Designing an antibody against Streptomyces DsbA

An arginine among acidic neighbours marked this site on the target, the disulfide bond formation protein DsbA from Streptomyces. The binder was an antibody Fv. Every complex was modelled, and every binding outcome was predicted from those models rather than measured.

The target sequence: MSDTDPLPTVRPVLDVWCELQCPDCHQALDDLRALRARYGDRLEIRLRHFPLEKHKHAYAAAQAAEEAAEQGQAWPYVEAVLARTGELAERGEKLLVEVAGELGLDAEEVDTALIDGRHMLIVDADQAEGKAMGVTGTPTYVIDGVRLDGGKSQEGLRERVEEIADRLLAG

The starting design: VH: QVQLVQSGAEVKKPGASVKVSCKASGYKFTRHLIHWVRQAPGQRPEWMGWIYPKNGVTKYSQKFQDRVNLTRDTSASTVFMELINLRFEDTAIYYCIRMGRDSPWGQGTLVTVSS VL: EIVLTQSPLSLPVTLGQPASISCRSSQDLDTGGSLNLLNWFQQRPGQSPRRLIYKVSERSSGVPDRFSGSGSGTDFTLRISRVEAEDIGVYYCMQSAQPPRTFGQGTRLEIK

Computed backbone of the complex, before any changes:
Amino acid sequence: MSDTDPLPTVRPVLDVWCELQCPDCHQALDDLRALRARYGDRLEIRLRHFPLEKHKHAYAAAQAAEEAAEQGQAWPYVEAVLARTGELAERGEKLLVEVAGELGLDAEEVDTALIDGRHMLIVDADQAEGKAMGVTGTPTYVIDGVRLDGGKSQEGLRERVEEIADRLLAG
Amino acid sequence: QVQLVQSGAEVKKPGASVKVSCKASGYKFTRHLIHWVRQAPGQRPEWMGWIYPKNGVTKYSQKFQDRVNLTRDTSASTVFMELINLRFEDTAIYYCIRMGRDSPWGQGTLVTVSS
Amino acid sequence: EIVLTQSPLSLPVTLGQPASISCRSSQDLDTGGSLNLLNWFQQRPGQSPRRLIYKVSERSSGVPDRFSGSGSGTDFTLRISRVEAEDIGVYYCMQSAQPPRTFGQGTRLEIK
């Protein structure tokens, strides 16, 4: 009789380093939706905050996204804001609160969270970890310790993620 | 109508500890951070840290992180600031602040450290 | 950590005249990743401080429109267009753009 305890199940984790004023992160949403459709719960997709200093409202948007996560709607909020990066650049925190209201969130709580600093620790910790992992721009994908970015293009990034995820799920 | 009511003044010896309470009313206790700030005589205010009453998460100033502990009792709408190993320079008025756009402060609690 | 320097530290004014208080930051608050989170607090005699201004120029609820804030980068100003008797007290700037949060020394506003 072989000793064949099942191997520990390792659920692959895809870290997506992004920020909500970045148009390239908006373009990445189609690939993220495709990955969710293909893998479902077998692939964990995590948003990791990496606000770029050149984008004045990215830090506030990261804080608002954390508040939306506290209210149970992290990804709907992220997707809604990413669809409006140009408007975010012009309107800043007013848009962040407005989007919260449009999604039925407690927009007053989001507005409060933008000023009281409750989410600064989480955003700062993500940014520091991203820098330590060599992240310099957004979007950047990390899966199984492999850092993937498309340089000037996202072409082929989803397929590379799928290749790694399939290998991990096979064992 | 927002009120932050702090516990009364305290006199302590060096090496002792103090625990100051801050009872909140007139708003949703879990919606806002409570920050703690102290002001020694003739000095600028000094930020000590904050607590998020919803989940108890804290952030401390590096200066105080080894000596301060912030806690809350959500059923009593109360936060607590404990400062240990008191020194003479810890003599100050300690304030809790409900942080938000209007940011009301508590009335302050004088802590005097003397031998 | 960011040092805020207020000027003047003592400000005697005549009732009905304007007053200005300066707050200079040791670092550019625009480059910390957060928006300019420069705040002004007022402490009337015998009372707890309260916030007057947040985000450089936004008045808190109930603050008269004779109070205004302005500035960017390293230089910020609180203006009172016409000083009234209830404006006596100490005024502090505070930054929340970068940890740790820090305060200015305070400016004591007095009536001549």

H: and L: mark the binder's heavy and light chains, and target residues have no prefix. Numbering is sequential along each chain, not by an antibody scheme. Each step began from the parent, the best design up to that point.

Step 1 changed M to E at position H:99, T to K at L:31 and L to I at L:35. The methionine had rested on D116, the threonine had grazed E53, and the leucine had lain against K56, H57 and E93. With these changes, the complex was predicted to be far more stable, and this design became the parent. H:E99 stayed on D116, L:I35 met A60, and L:K31 lay along Y59 and M120 while forming a salt bridge with D124. Lysine's greasy stem and charged tip plausibly suited that patch, though no change was tested alone.

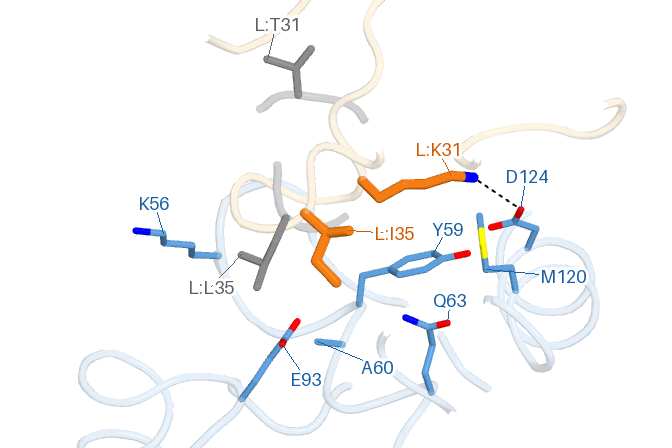
L to I at L:35 and T to K at L:31, with old side chains gray, new ones orange, and target residues including Y59, A60, M120 and D124 blue. These views use one predicted model apiece and draw its polar contacts as dashes; the text counts only contacts that most of the models share.

Step 2 changed E to M at position H:99, G to R at L:33 and L to K at L:37. The old residues had touched D116, K56 (faintly) and M120, respectively. Once altered, the binder was predicted to hold the target more loosely, so the parent stayed. H:M99 kept D116 and L:R33 reached Y59, D124 and Q127, but the pose shifted, L:K37 found no steady partner, and L:K31 left Y59 and M120. The arginine may have competed with L:K31 for that patch.

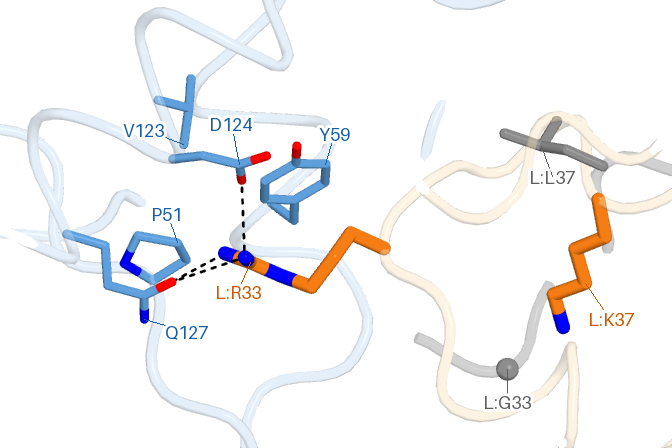
G to R at L:33 and L to K at L:37, with Y59, D124 and Q127, the old binder overlaid on the new pose.

Step 3 changed H to R at position H:32 and R to K at H:101. The histidine had sat on T112, while the arginine had paired with D111 and covered I115. Introducing these changes lowered predicted binding, and they were dropped. H:R32 added salt bridges to E108 and E109, but H:K101 kept only its charge pairing with D111. Lost packing, here and at L:K31, perhaps outweighed the new bridges.

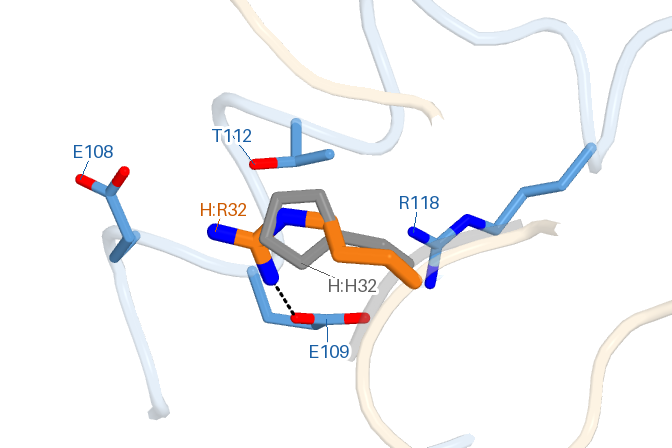
H to R at H:32, with E108, E109, T112 and R118.

Step 4 changed H to R at position H:32, S to R at L:34 and L to R at L:37, whose old side chains had met T112, K56 (lightly) and M120. The modelled interaction kept roughly the strength of the parent, which was retained. In a shifted pose, the arginines paired with E109, D124 and E93, respectively. H:R31 lost E108, however, so gains and losses may have cancelled.

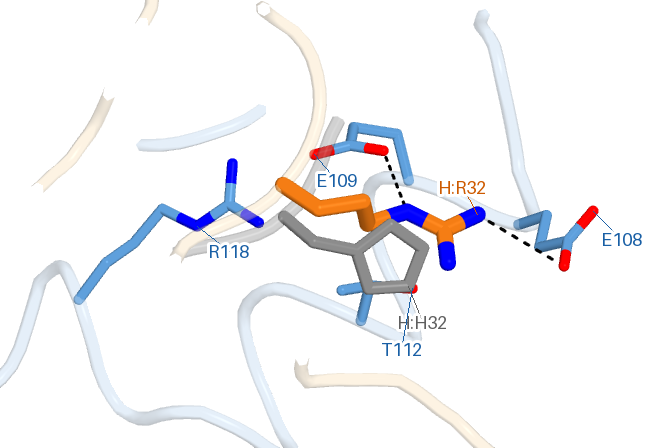
H to R at H:32, shown with E108, E109 and T112.

Step 5 changed R to K at position H:31 and P to E at L:100. The arginine had paired with D106 and E108, leaned on E109 and made a backbone hydrogen bond with R118; the proline had lacked a steady contact. With both changes, the complex was expected to be more stable, and this became the parent. H:K31 gave up only E108, and L:E100 found no lasting partner. H:Y52 and H:K54 gained contacts with E70, and H:W50 with L121, suggesting an indirect benefit.

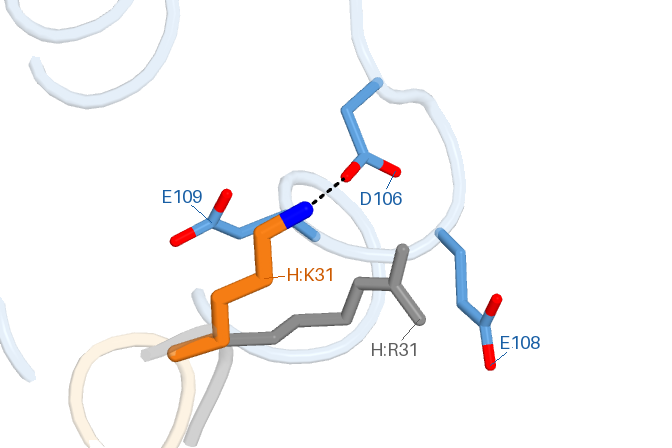
R to K at H:31, with D106, E108 and E109.

Step 6 changed H to R at position H:32 and S to R at L:34, replacing residues that had rested on T112 and Y59. Once it carried these, the binder gripped more loosely in the prediction, and the parent stood. Both contacts survived, and salt bridges formed with E109 and D124. H:R32 also came near R118, where repulsion may have offset those gains.

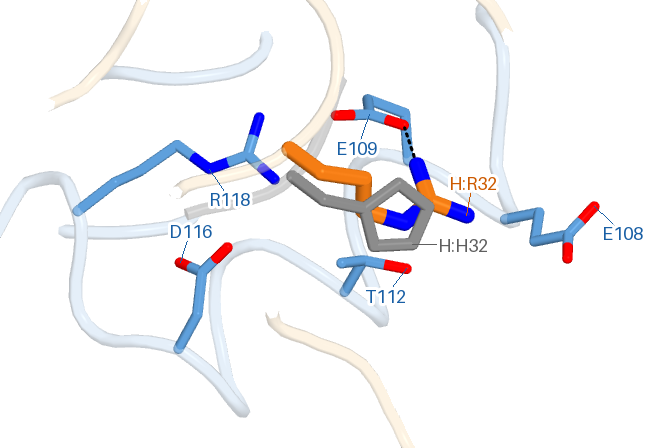
H to R at H:32, with E109, T112 and R118.

Step 7 changed N to D at position H:55 and I to P at L:35. The asparagine had had no regular partner, and the isoleucine had leaned on K56. Introducing the pair reduced computed binding, so neither was kept. H:D55 sat near the likewise negative E70, and L:P35 lost steady contact. Repulsion, lost packing or proline's rigid backbone could each have contributed.

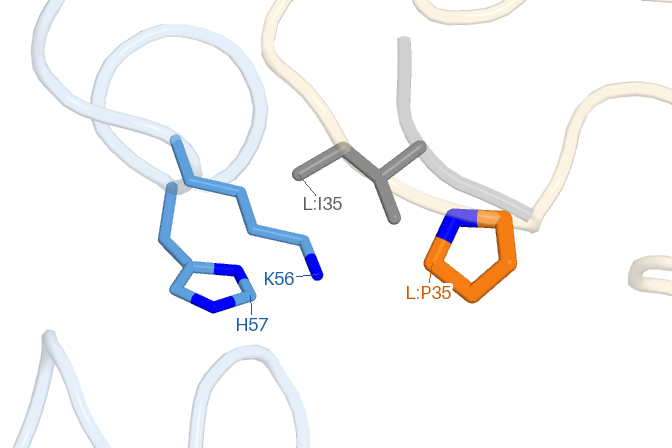
I to P at L:35, with K56 and H57.

Step 8 changed E to N at position H:99, Y to H at L:54 and K to R at L:55. The glutamate had touched D116 and the other two I115, with the lysine also bridging to E93 and D111. The predicted interaction lost much strength against the parent, which remained. Those contacts persisted, and H:N99 added a hydrogen bond to the D116 backbone. Some packing on E70 and Y59 vanished elsewhere, but the contacts hardly explained so large a fall.

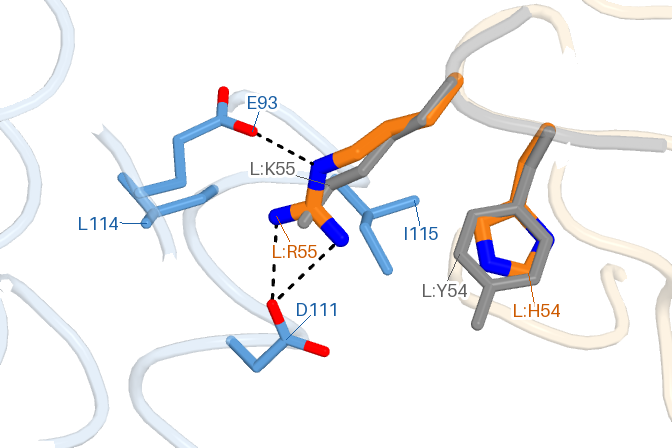
K to R at L:55 and Y to H at L:54, with E93, D111 and I115.

Step 9 changed E to G at position H:99 and Y to R at L:54, where the old residues had lain against D116 and I115. With these in place, the modelled complex was about as stable as before, and the parent was kept. The glycine only brushed T112 and D116, while the arginine still covered I115. The glutamate therefore seemed dispensable, at least in this combination.

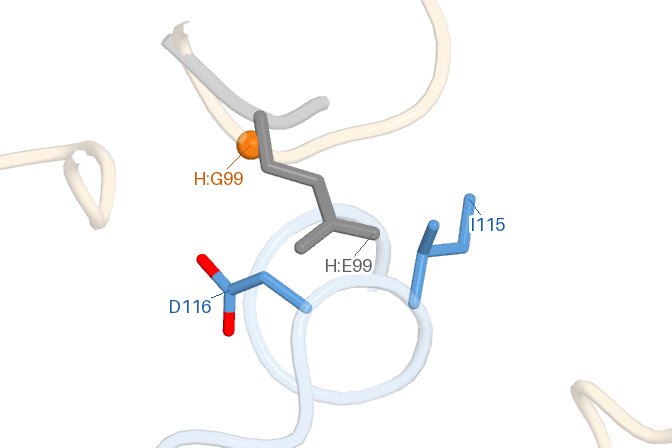
E to G at H:99, with I115 and D116.

Step 10 changed Y to S at position H:52, K to R at H:54 and A to Y at L:97. The tyrosine had packed against and hydrogen-bonded to E70 and R118, the lysine had paired with E70, and the alanine had skimmed M120. Once changed, the binder was expected to bind far more loosely, and it was discarded. H:R54 kept the salt bridge and L:Y97 still only skimmed M120, but H:S52 held nothing steadily. Serine was probably too small to cover R118.

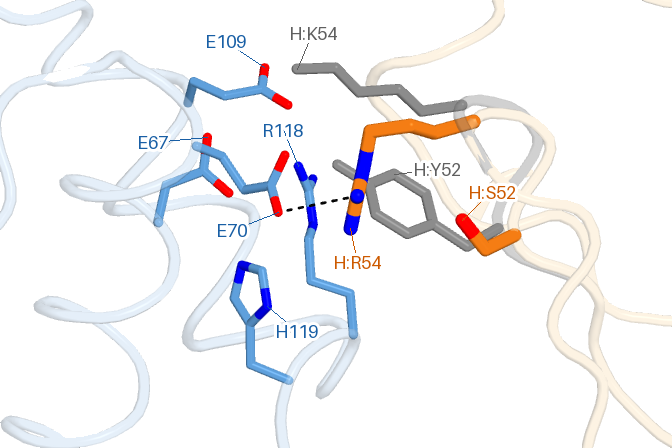
K to R at H:54 and Y to S at H:52, with E70, E109 and R118.

Step 11 changed W to D at position H:50, G to E at L:33 and K to H at L:55. The tryptophan had covered L121, the glycine had grazed K56, Y59 and A60, and the lysine had engaged E93, D111 and I115. Introducing this set sharply lowered predicted binding, so the parent stayed. The pose moved, neither new acid made firm contact, and L:H55 kept I115 but traded its salt bridges for a hydrogen bond to E93. Added negative charge likely suited this acidic surface poorly.

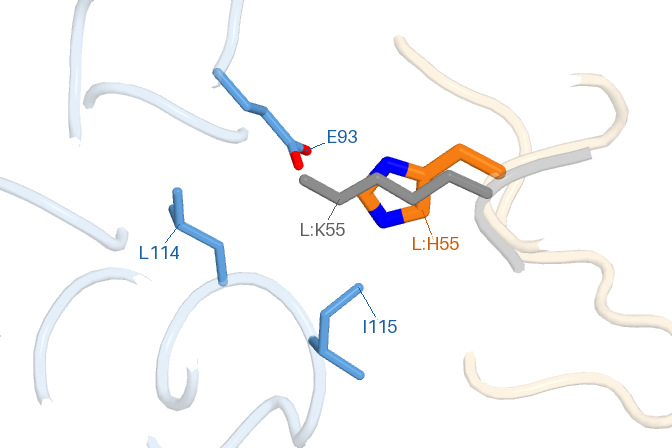
K to H at L:55, with E93, L114 and I115, the old binder overlaid on the new pose.

Step 12 changed G to T at position L:33, S to F at L:34 and Y to F at L:54. The glycine had brushed K56, Y59 and A60, the serine had touched Y59, and the tyrosine I115. The computed interaction was far weaker than the parent's, and the changes were dropped. L:T33 met Y59, L:F34 covered Y59 and M120, and L:F54 kept I115. Although L:P99 lost L121, the contacts offered no clear explanation.

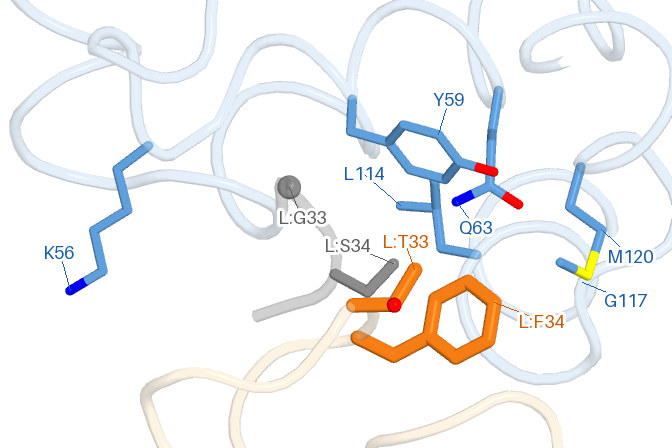
S to F at L:34 and G to T at L:33, with K56, Y59 and M120.

Step 13 changed W to I at position H:50 and G to Y at L:33. The tryptophan had lain on L121, and the glycine had just reached K56, Y59 and A60. With these changes, the complex was predicted to be less stable, leaving the parent in place. H:I50 kept L121 and L:Y33 met Y59, but the pose shifted and heavy-chain contacts with D106, T112 and D116 were lost. Bulk at L:33 may have pushed the binder out of position.

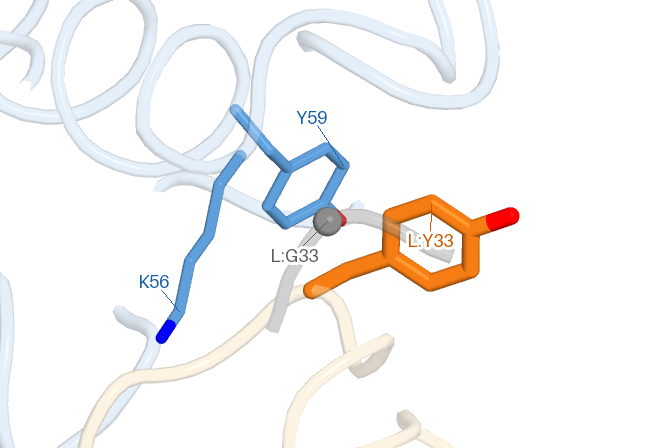
G to Y at L:33, with K56 and Y59.

Step 14 changed R to E at position H:101, S to D at L:34 and R to E at L:101. H:R101 had paired with D111, the serine had touched Y59, and L:R101 had hydrogen-bonded to the D116 backbone. Once it carried these acids, the binder was predicted to bind far more loosely, and it was set aside. L:D34 found H57 and E93, but H:E101 merely grazed I115 and L:E101 lost its hold. Reversing charges beside target aspartates was the likely cost.

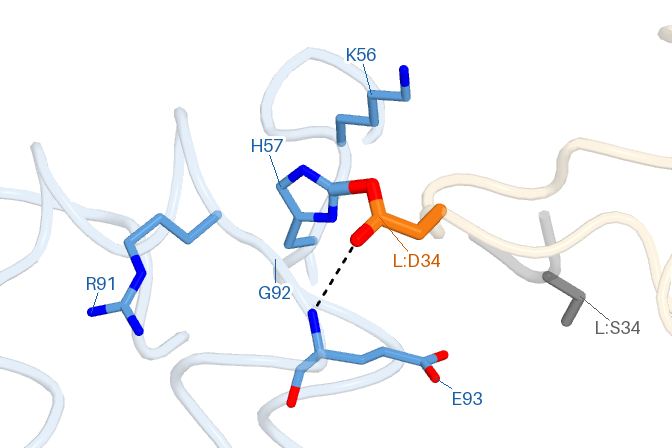
S to D at L:34, with K56, H57 and E93, the old binder overlaid on the new pose.

Step 15 changed Y to I at position H:52, G to K at L:32 and Y to F at L:54. H:Y52 had engaged E70 and R118, the glycine had skimmed E53 and Y59, and L:Y54 had rested on I115. Introducing these changes raised predicted binding, and they were kept. H:I52 still covered R118, L:F54 stayed on I115, and L:K32 lay across Y59 and M120 to pair with D124. That lysine echoed step 1 and plausibly helped, though its share was not isolated.

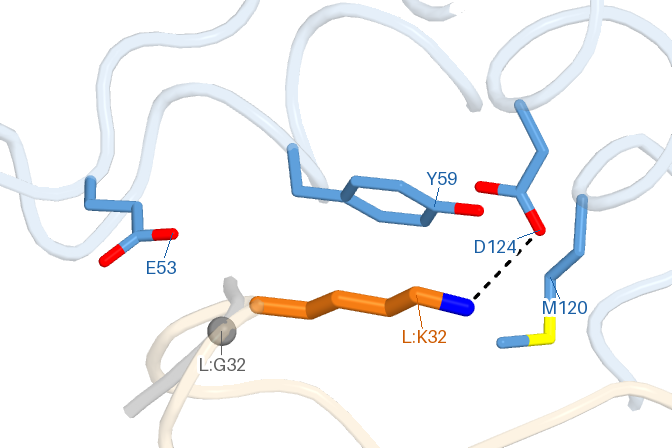
G to K at L:32, with E53, Y59, M120 and D124.

The best design combined steps 1, 5 and 15. Its interface was modelled with confidence, and it was predicted to bind far better than the start.

Its sequence: VH: QVQLVQSGAEVKKPGASVKVSCKASGYKFTKHLIHWVRQAPGQRPEWMGWIIPKNGVTKYSQKFQDRVNLTRDTSASTVFMELINLRFEDTAIYYCIREGRDSPWGQGTLVTVSS VL: EIVLTQSPLSLPVTLGQPASISCRSSQDLDKKGSINLLNWFQQRPGQSPRRLIFKVSERSSGVPDRFSGSGSGTDFTLRISRVEAEDIGVYYCMQSAQPERTFGQGTRLEIK

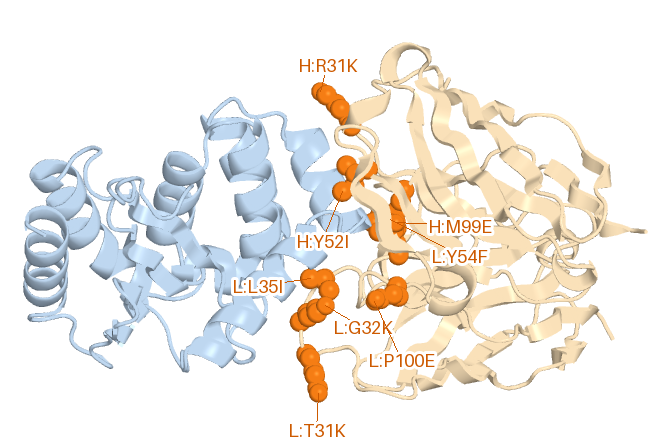
The whole final complex, with the target pale blue, the binder pale orange and side chains that differ from the start as orange spheres.

The predictions favored positive side chains facing the target's acids: H:K31 at D106, H:K54 at E109, H:R101 at D111 and L:K55 at E93, with L:R101 bonding to the D116 backbone. They also favored a lysine in the first light-chain loop that spanned Y59 and M120 to reach D124. Nonpolar bulk carried much of the rest, with H:L33 and H:I52 on R118, H:W50 on L121, L:F54 on I115 and L:I35 on Y59 and A60.

Because changes always came in groups, the cautions remained inferences. The predictions favored keeping glycine at L:33 and a substantial side chain at H:52, and avoiding acids near E70 or in place of either arginine at 101. Extra positive charge was not enough, since designs with arginine at H:32 or L:34 gained salt bridges yet never surpassed their parent. Charge pairs fared best when the surrounding packing held.